Minibinder design against a single-stranded DNA-binding protein from Comamonas jiangduensis

The starting design was a 63-residue minibinder that laid two helices across the strands of its target, a single-stranded DNA-binding protein from Comamonas jiangduensis. All structures and binding effects described here were predicted by computation; none was measured in a laboratory.

Target sequence: MLNLNKVTIAGCLGTDPRVTDAGERGLFAQLSVATNEVWGSESHQQHTEWHTVVLKGQMATFANEYLLKGDVVYVEGRIRTRRYLNEEQVECFVKEIRATEIKLISKARANQQQPQQPQQRQSQQQPQQRQSQQQPQQRQPQQQRQQQSSQIHRPGYVTG

Starting binder sequence: GKKYDLDEEEIEFIKIQVKNLERALKNGEVKDADDREYMELYLIMYKRMLEAAKEKKKKKKKS

The binder's first helix rested on target Tyr84, while its second placed Tyr38, Leu41, Tyr42 and Met45 around target Phe28. Acidic binder side chains paired with target Arg18, Arg25, Lys56, Arg80 and Arg98. Each step was compared with the parent sequence, meaning the best design up to that point.

1. Y4S+L6E changed the binder's N-terminal loop, where Tyr4 hydrogen-bonded to the backbone of target Val19 and Leu6 grazed target Arg18. Predicted affinity decreased. Neither new residue held a contact, and the binder shifted, losing its salt bridge to Arg18. Serine was probably too short to replace tyrosine as an anchor.

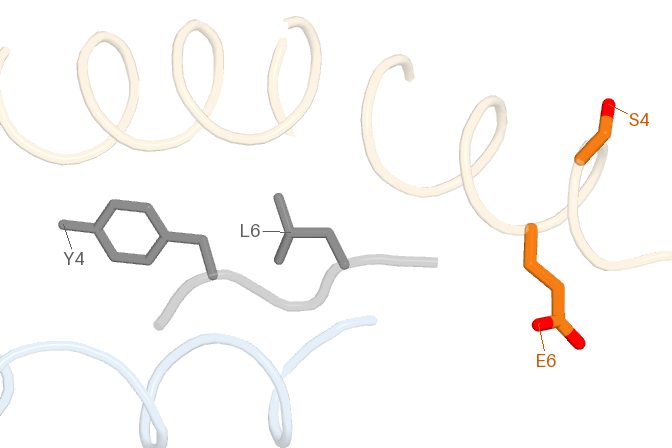
Y4S+L6E, with no target residue near enough to draw; close-ups show old side chains in gray, new ones in orange and target residues in blue. Each close-up shows one of several predicted models, with close polar atoms joined by dashes; the text counts only contacts that most of the models share.

2. D35N+E40D+R48K altered three polar binder residues: Asp35 bridged target Arg80 and Arg98, Glu40 paired with target Arg25, and Arg48 touched target Thr20 and the Asp21 backbone. The modelled interaction got much weaker. Asp40 and Lys48 preserved their contacts, but Asn35 kept only a hydrogen bond to Arg98. Removing a charge that served two arginines was the likeliest cost.

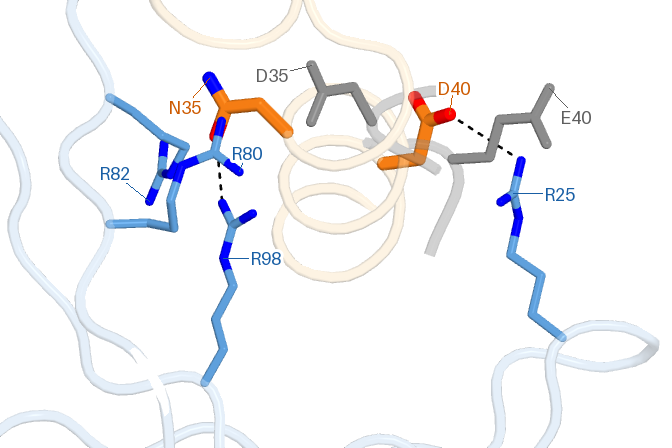
D35N+E40D with target Arg25, Arg80, Arg82 and Arg98.

3. E37N+E40Y+M49W replaced the binder's salt-bridge partners for target Lys56 and Arg25, along with a methionine lying against target Arg18. The combination was computed to be unfavorable. Asn37 hydrogen-bonded to Arg25, Tyr40 lay against it, and Trp49 still touched Arg18. Both original bridges were gone, however, and binder Met45 lost some packing as the pose moved; either could have contributed.

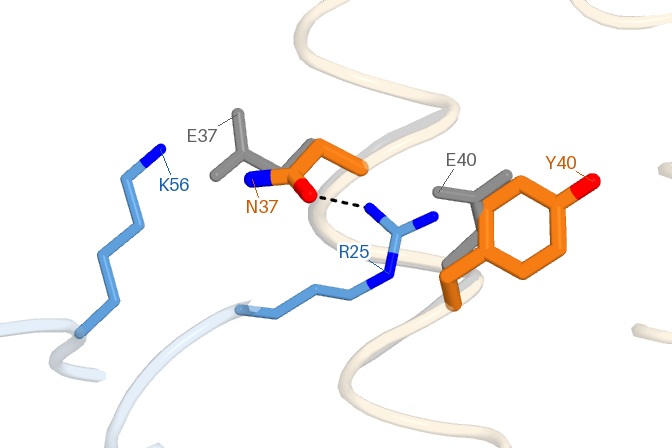
E37N+E40Y with target Arg25 and Lys56.

4. In N20M+R48I, binder Asn20 had touched target Tyr84 and hydrogen-bonded to the Leu85 backbone, while binder Arg48 had bonded to the backbone of target Asp21. This variant was less likely to bind, by the model. Met20 contacted Tyr84 and Leu85, but Ile48 hardly reached the target. Neither side chain could replace the lost hydrogen bonds, which may explain the decline.

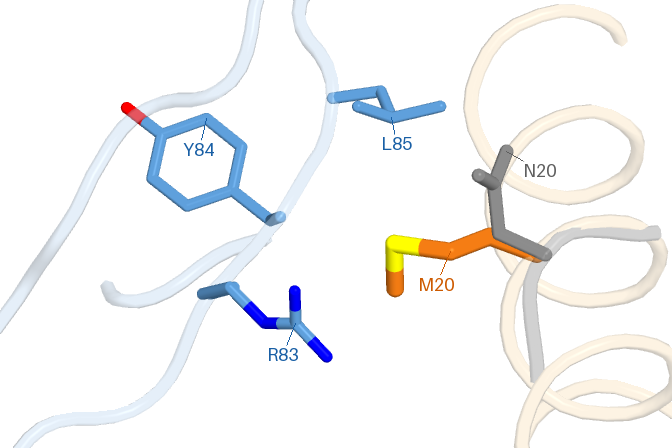
N20M with target Arg83, Tyr84 and Leu85.

5. E10R+N20M+L41Q involved binder Glu10, paired with target Arg18; Asn20, beside target Tyr84 and Leu85; and Leu41, against target Arg25, Phe28 and Lys56. The result was inferior by the score. Arg10 found no stable partner, Gln41 lost Lys56, and Met20 again offered packing without a hydrogen bond. Reversing the charge near Arg18 was one plausible liability.

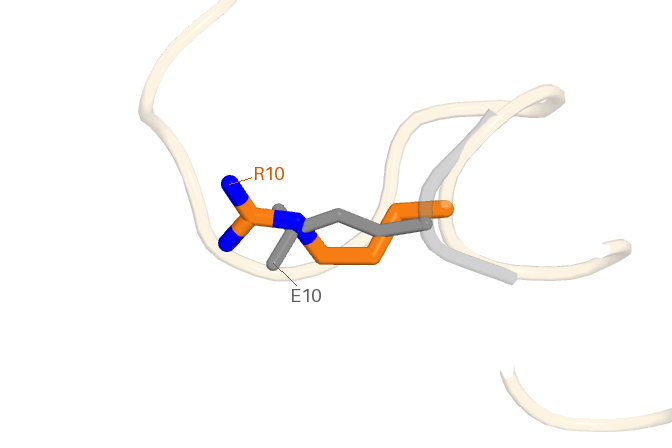
E10R, with no target residue near enough to draw.

6. E10D+K15R+M45L changed the binder's partner for target Arg18, a lysine with no steady contact, and Met45, which spanned target Arg18 to Thr20 and Phe28 to Gln30. Predicted affinity increased, and this became the parent sequence. Asp10 kept the bridge, Arg15 remained unengaged, and Leu45 covered Arg18 to Thr20 and Phe28. Binder Tyr46 gained a hydrogen bond to target Gln30. The less flexible leucine may have fitted better, though no change was isolated.

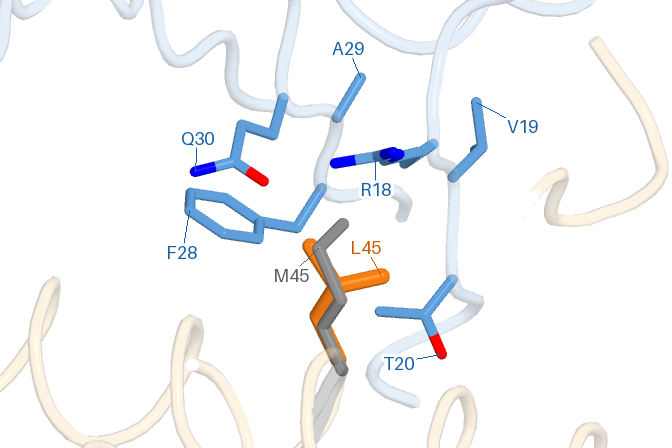
M45L with target Arg18, Val19, Thr20, Phe28, Ala29 and Gln30.

7. L45I+Y46S+R48S acted on the second helix, where binder Leu45 sat between target Val19 and Phe28, Tyr46 bonded to target Gln30, and Arg48 bonded to target Thr20 and Asp21. Predicted affinity fell sharply. No reliable pose emerged, so new contacts could not be read. The short serines may have forfeited hydrogen bonds, and isoleucine may have fitted poorly.

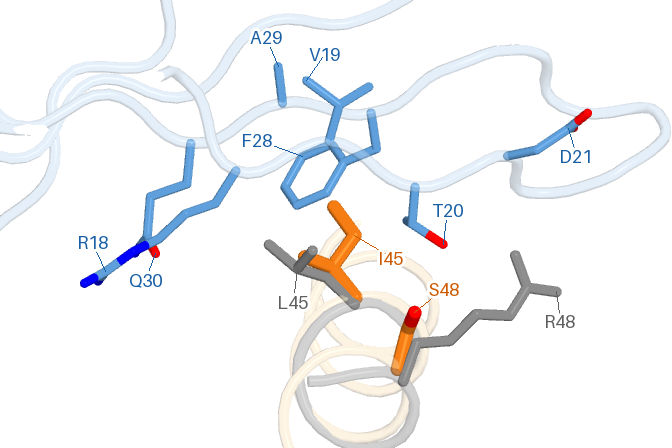
L45I+R48S on the earlier design's pose, with target residues including Val19, Thr20, Asp21 and Phe28.

8. D35E+E40H+L45A replaced the binder acids facing target Arg80, Arg98 and Arg25, and the leucine beside target Phe28. The modelled interaction got weaker. Glu35 kept both bridges, His40 touched Arg25 without a bridge, and Ala45 reached only target Thr20 and Phe28. Binder Tyr4 and Asp10 also let go of target Arg18, suggesting that alanine left this corner underfilled.

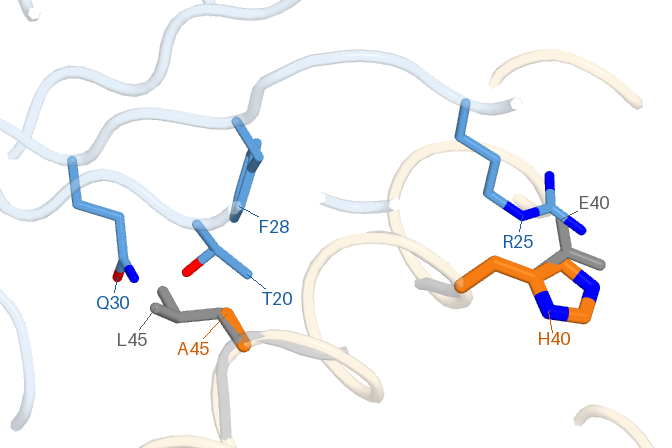
L45A+E40H with target Thr20, Arg25, Phe28 and Gln30.

9. D5P+D35E+Y38K changed binder Asp5, which skimmed target Arg18; Asp35, which bridged target Arg80 and Arg98; and Tyr38, nestled among target Phe28, Val54, Lys56 and Arg98. This was computed to be strongly unfavorable, and the model could not place the binder with confidence. Glu35 had kept its bridges in step 8, so suspicion fell on the proline or, more plausibly, on putting lysine into a partly hydrophobic site flanked by positive charges.

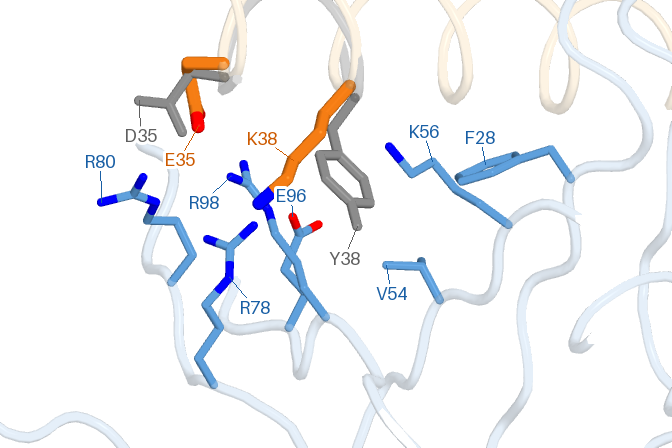
Y38K+D35E on the earlier design's pose, with target residues including Phe28, Val54, Lys56, Arg80 and Arg98.

10. L6D+L45F+M49Q altered three binder residues near target Arg18: Leu6 brushed it, Met49 lay against it, and Leu45 touched it along with target Val19, Thr20 and Phe28. By the score, the variant was inferior. Phe45 reached target Gln30 but lost Val19, while Asp6 and Gln49 made little or no contact. Binder Tyr4 and Asp10 disengaged from Arg18, perhaps because the bulky ring disturbed the fit.

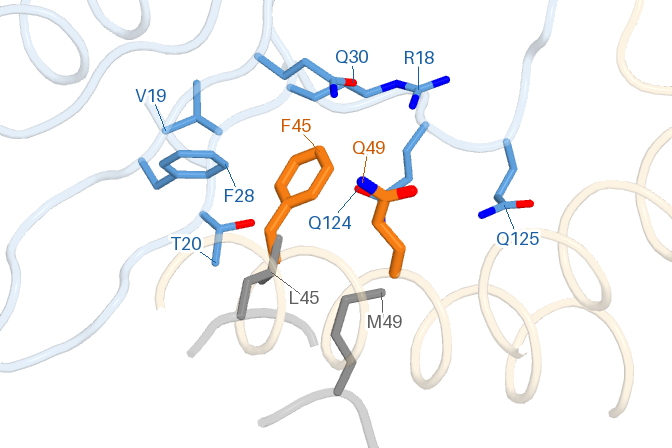
L45F+M49Q with target residues including Arg18, Val19, Thr20, Phe28 and Gln30.

11. G1K+Y38W+E40Y changed the binder's loosely contacting first residue, the tyrosine over target Phe28 and Val54, and the acid paired with target Arg25. Predicted affinity was essentially unchanged, and the parent sequence stayed. Trp38 kept the tyrosine's partners and added target Leu55, Tyr40 touched Arg25 without a bridge, and Lys1 held no contact. The site apparently accommodated a larger aromatic ring, though gains and losses may have cancelled.

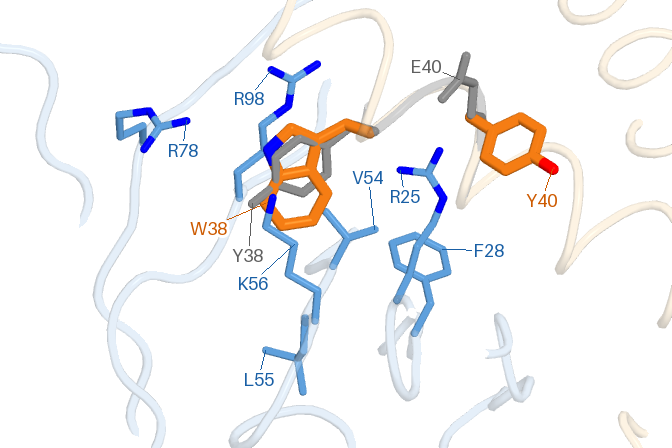
Y38W+E40Y with target residues including Arg25, Phe28, Val54, Leu55 and Lys56.

12. F13N+E37W replaced binder Phe13, which rested on target Tyr84 and Val94, and Glu37, which bridged target Lys56. The model rated this variant far less likely to bind. Asn13 had no steady partner, Trp37 turned to target Arg25, and binder Ile16 slipped off Tyr84. Weakening a hold on each helix at once probably mattered.

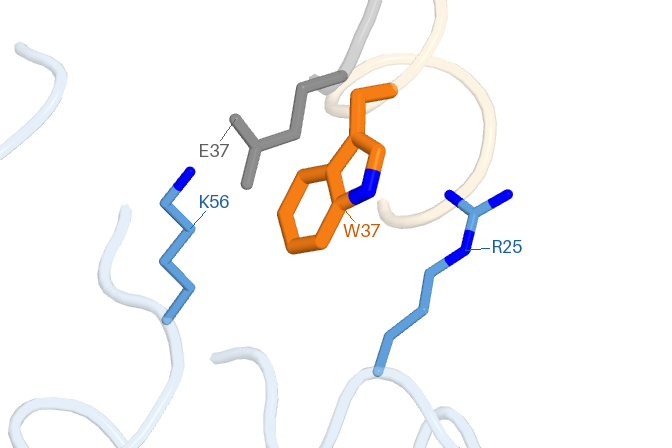
E37W with target Arg25 and Lys56.

13. K2F+D34E changed binder Lys2, which had no steady contact, and Asp34, which bridged target Arg78 and Arg98. The modelled interaction got stronger, and both changes entered the parent sequence. Phe2 settled onto target Val19 and Thr20, while Glu34 kept both bridges. The added hydrophobic contact was the more evident explanation, although the pose also adjusted and neither change was tested alone.

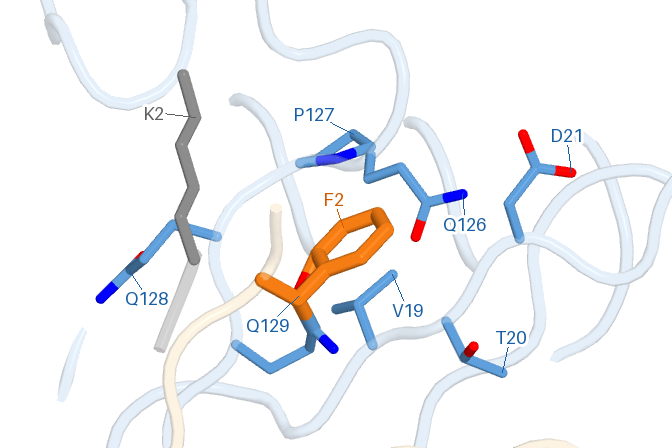
K2F with target residues including Val19, Thr20 and Asp21.

14. F2I+R48F exchanged the binder ring lying on target Val19 and Thr20, and an arginine that by then only brushed target Thr20 and Asp21. A large decrease in predicted affinity followed. Ile2 held no contact, Phe48 only grazed the surface, and binder Asp10 lost target Arg18. Position 2 seemed to need more than hydrophobicity, perhaps a ring's reach, though Phe48 could also have contributed.

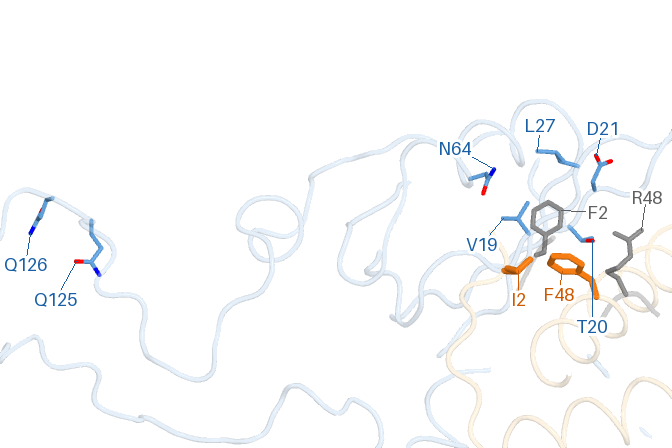
F2I+R48F with target residues including Val19, Thr20, Asp21 and Leu27.

15. F13M+Q17R changed two binder residues lying on target Tyr84; Phe13 also touched target Val94, and Gln17 hydrogen-bonded to target Arg82. The variant was about level with the parent sequence by the score and was not kept. Met13 had no steady contact and Arg17 just reached target Gln30, while binder Arg23 picked up target Asn86 and Glu87. Those gains may have compensated, but the contacts did not fully explain the tie.

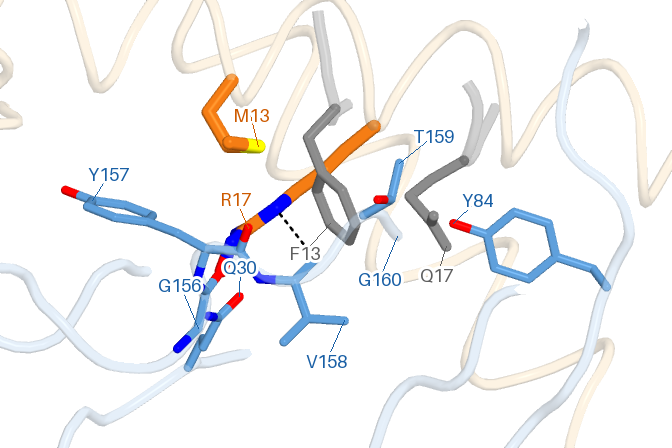
Q17R+F13M with target residues including Gln30 and Tyr84.

16. F13W+N20E addressed the same patch, with binder Phe13 on target Tyr84 and Val94, and Asn20 against target Tyr84 and Leu85. The pair was computed to be roughly neutral, leaving the parent sequence in place. Trp13 hydrogen-bonded to Tyr84, and Glu20 retained the packing and the bond to the Leu85 backbone. Unlike methionine, glutamate could evidently fill the asparagine's polar role.

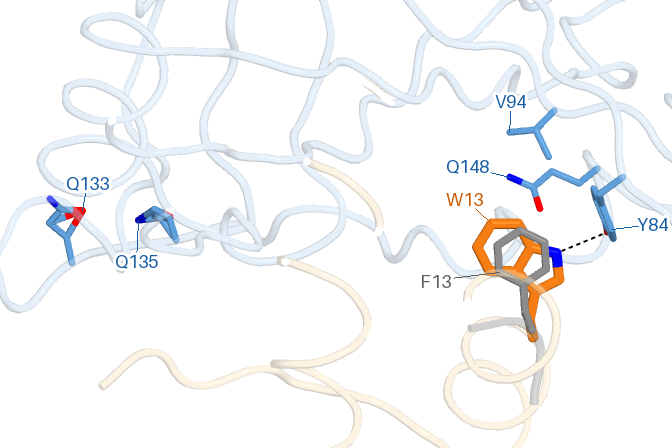
F13W with target residues including Tyr84 and Val94.

17. E12M+E34Q+L45K changed binder Glu12, close to the like-charged target Glu87; Glu34, bridging target Arg78 and Arg98; and Leu45, on target Val19, Thr20 and Phe28. Predicted affinity dropped steeply, and no dependable pose was found. Any relief of repulsion was probably outweighed by neutralizing a bridging acid and putting a charge on a hydrophobic patch.

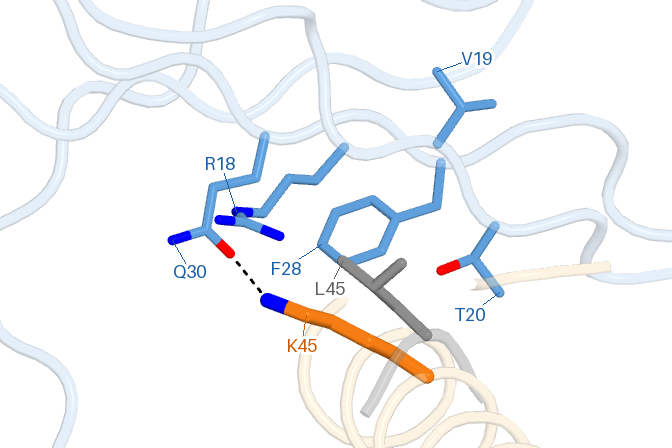
L45K with target Arg18, Val19, Thr20, Phe28 and Gln30.

18. L6M+D10S+L41A replaced binder Leu6, at the edge of target Arg18; Asp10, paired with that arginine; and Leu41, against target Arg25, Phe28 and Lys56. The outcome was far inferior by the score. Met6 and Ser10 held no contacts, Ala41 kept only Phe28, and binder Phe2 came away from the target. Losing a salt bridge together with central packing likely loosened the interface.

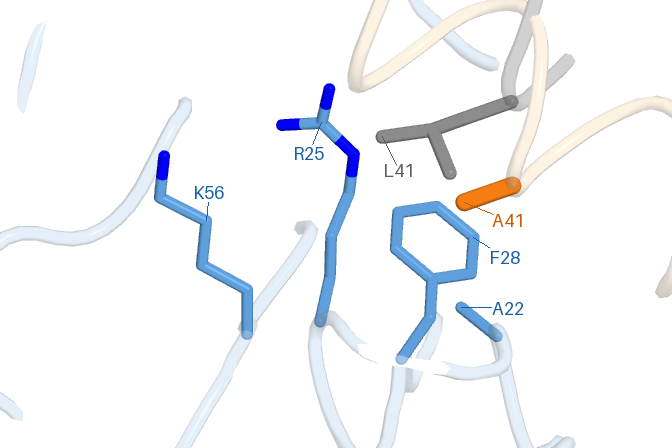
L41A with target Ala22, Arg25, Phe28 and Lys56.

19. D35P+L45I changed the binder acid bridging target Arg80 and Arg98, and the leucine on target Val19, Thr20 and Phe28. The pair was computed to be highly unfavorable, with no trustworthy pose. Proline removed the charge and may have distorted the helix. Isoleucine had also appeared in step 7, but never alone, so its share remained uncertain.

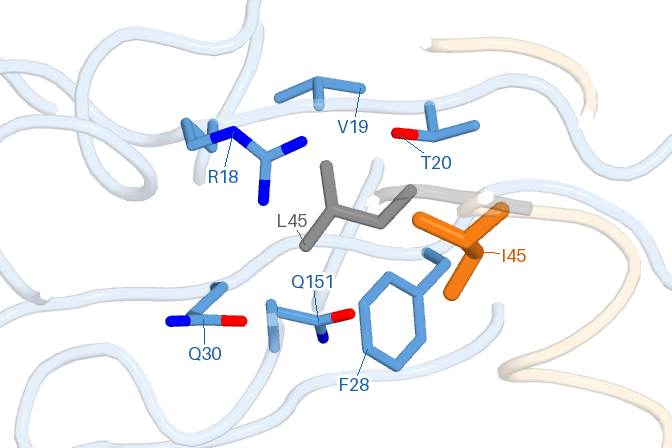
L45I with target residues including Arg18, Val19, Thr20, Phe28 and Gln30.

The best design overall came from step 13 and carried K2F+E10D+K15R+D34E+M45L. It was far superior to the start by the score, with a confidently predicted interface.

Final binder sequence: GFKYDLDEEDIEFIRIQVKNLERALKNGEVKDAEDREYMELYLILYKRMLEAAKEKKKKKKKS

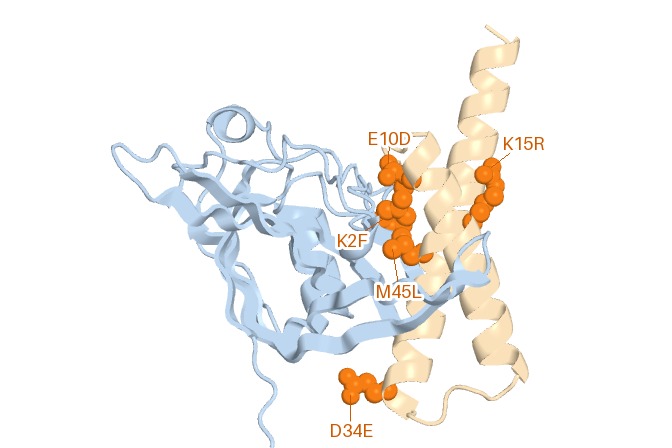
The final complex, with the target in pale blue, the binder in pale orange and side chains differing from the start as orange spheres.

The predictions favored a hydrophobic center over target Phe28 and Val54, formed by aromatic rings at binder positions 38 and 42 and leucines at 41 and 45. Around it they favored acids: binder position 10 for target Arg18, positions 34 and 35 for Arg78, Arg80 and Arg98, and position 37 for Lys56. The acid at binder position 40 appeared more negotiable. Binder Phe2 and Tyr4 secured the edge near target Val19, while the first helix tolerated more variety around target Tyr84, with a hydrogen-bonding side chain preferred at binder position 20. Since changes always came in groups, the warnings were inferences: avoid neutralizing or reversing the main acids, shrinking the central leucines, placing lysine at binder positions 38 or 45, or introducing isoleucine at 45 or proline at 35.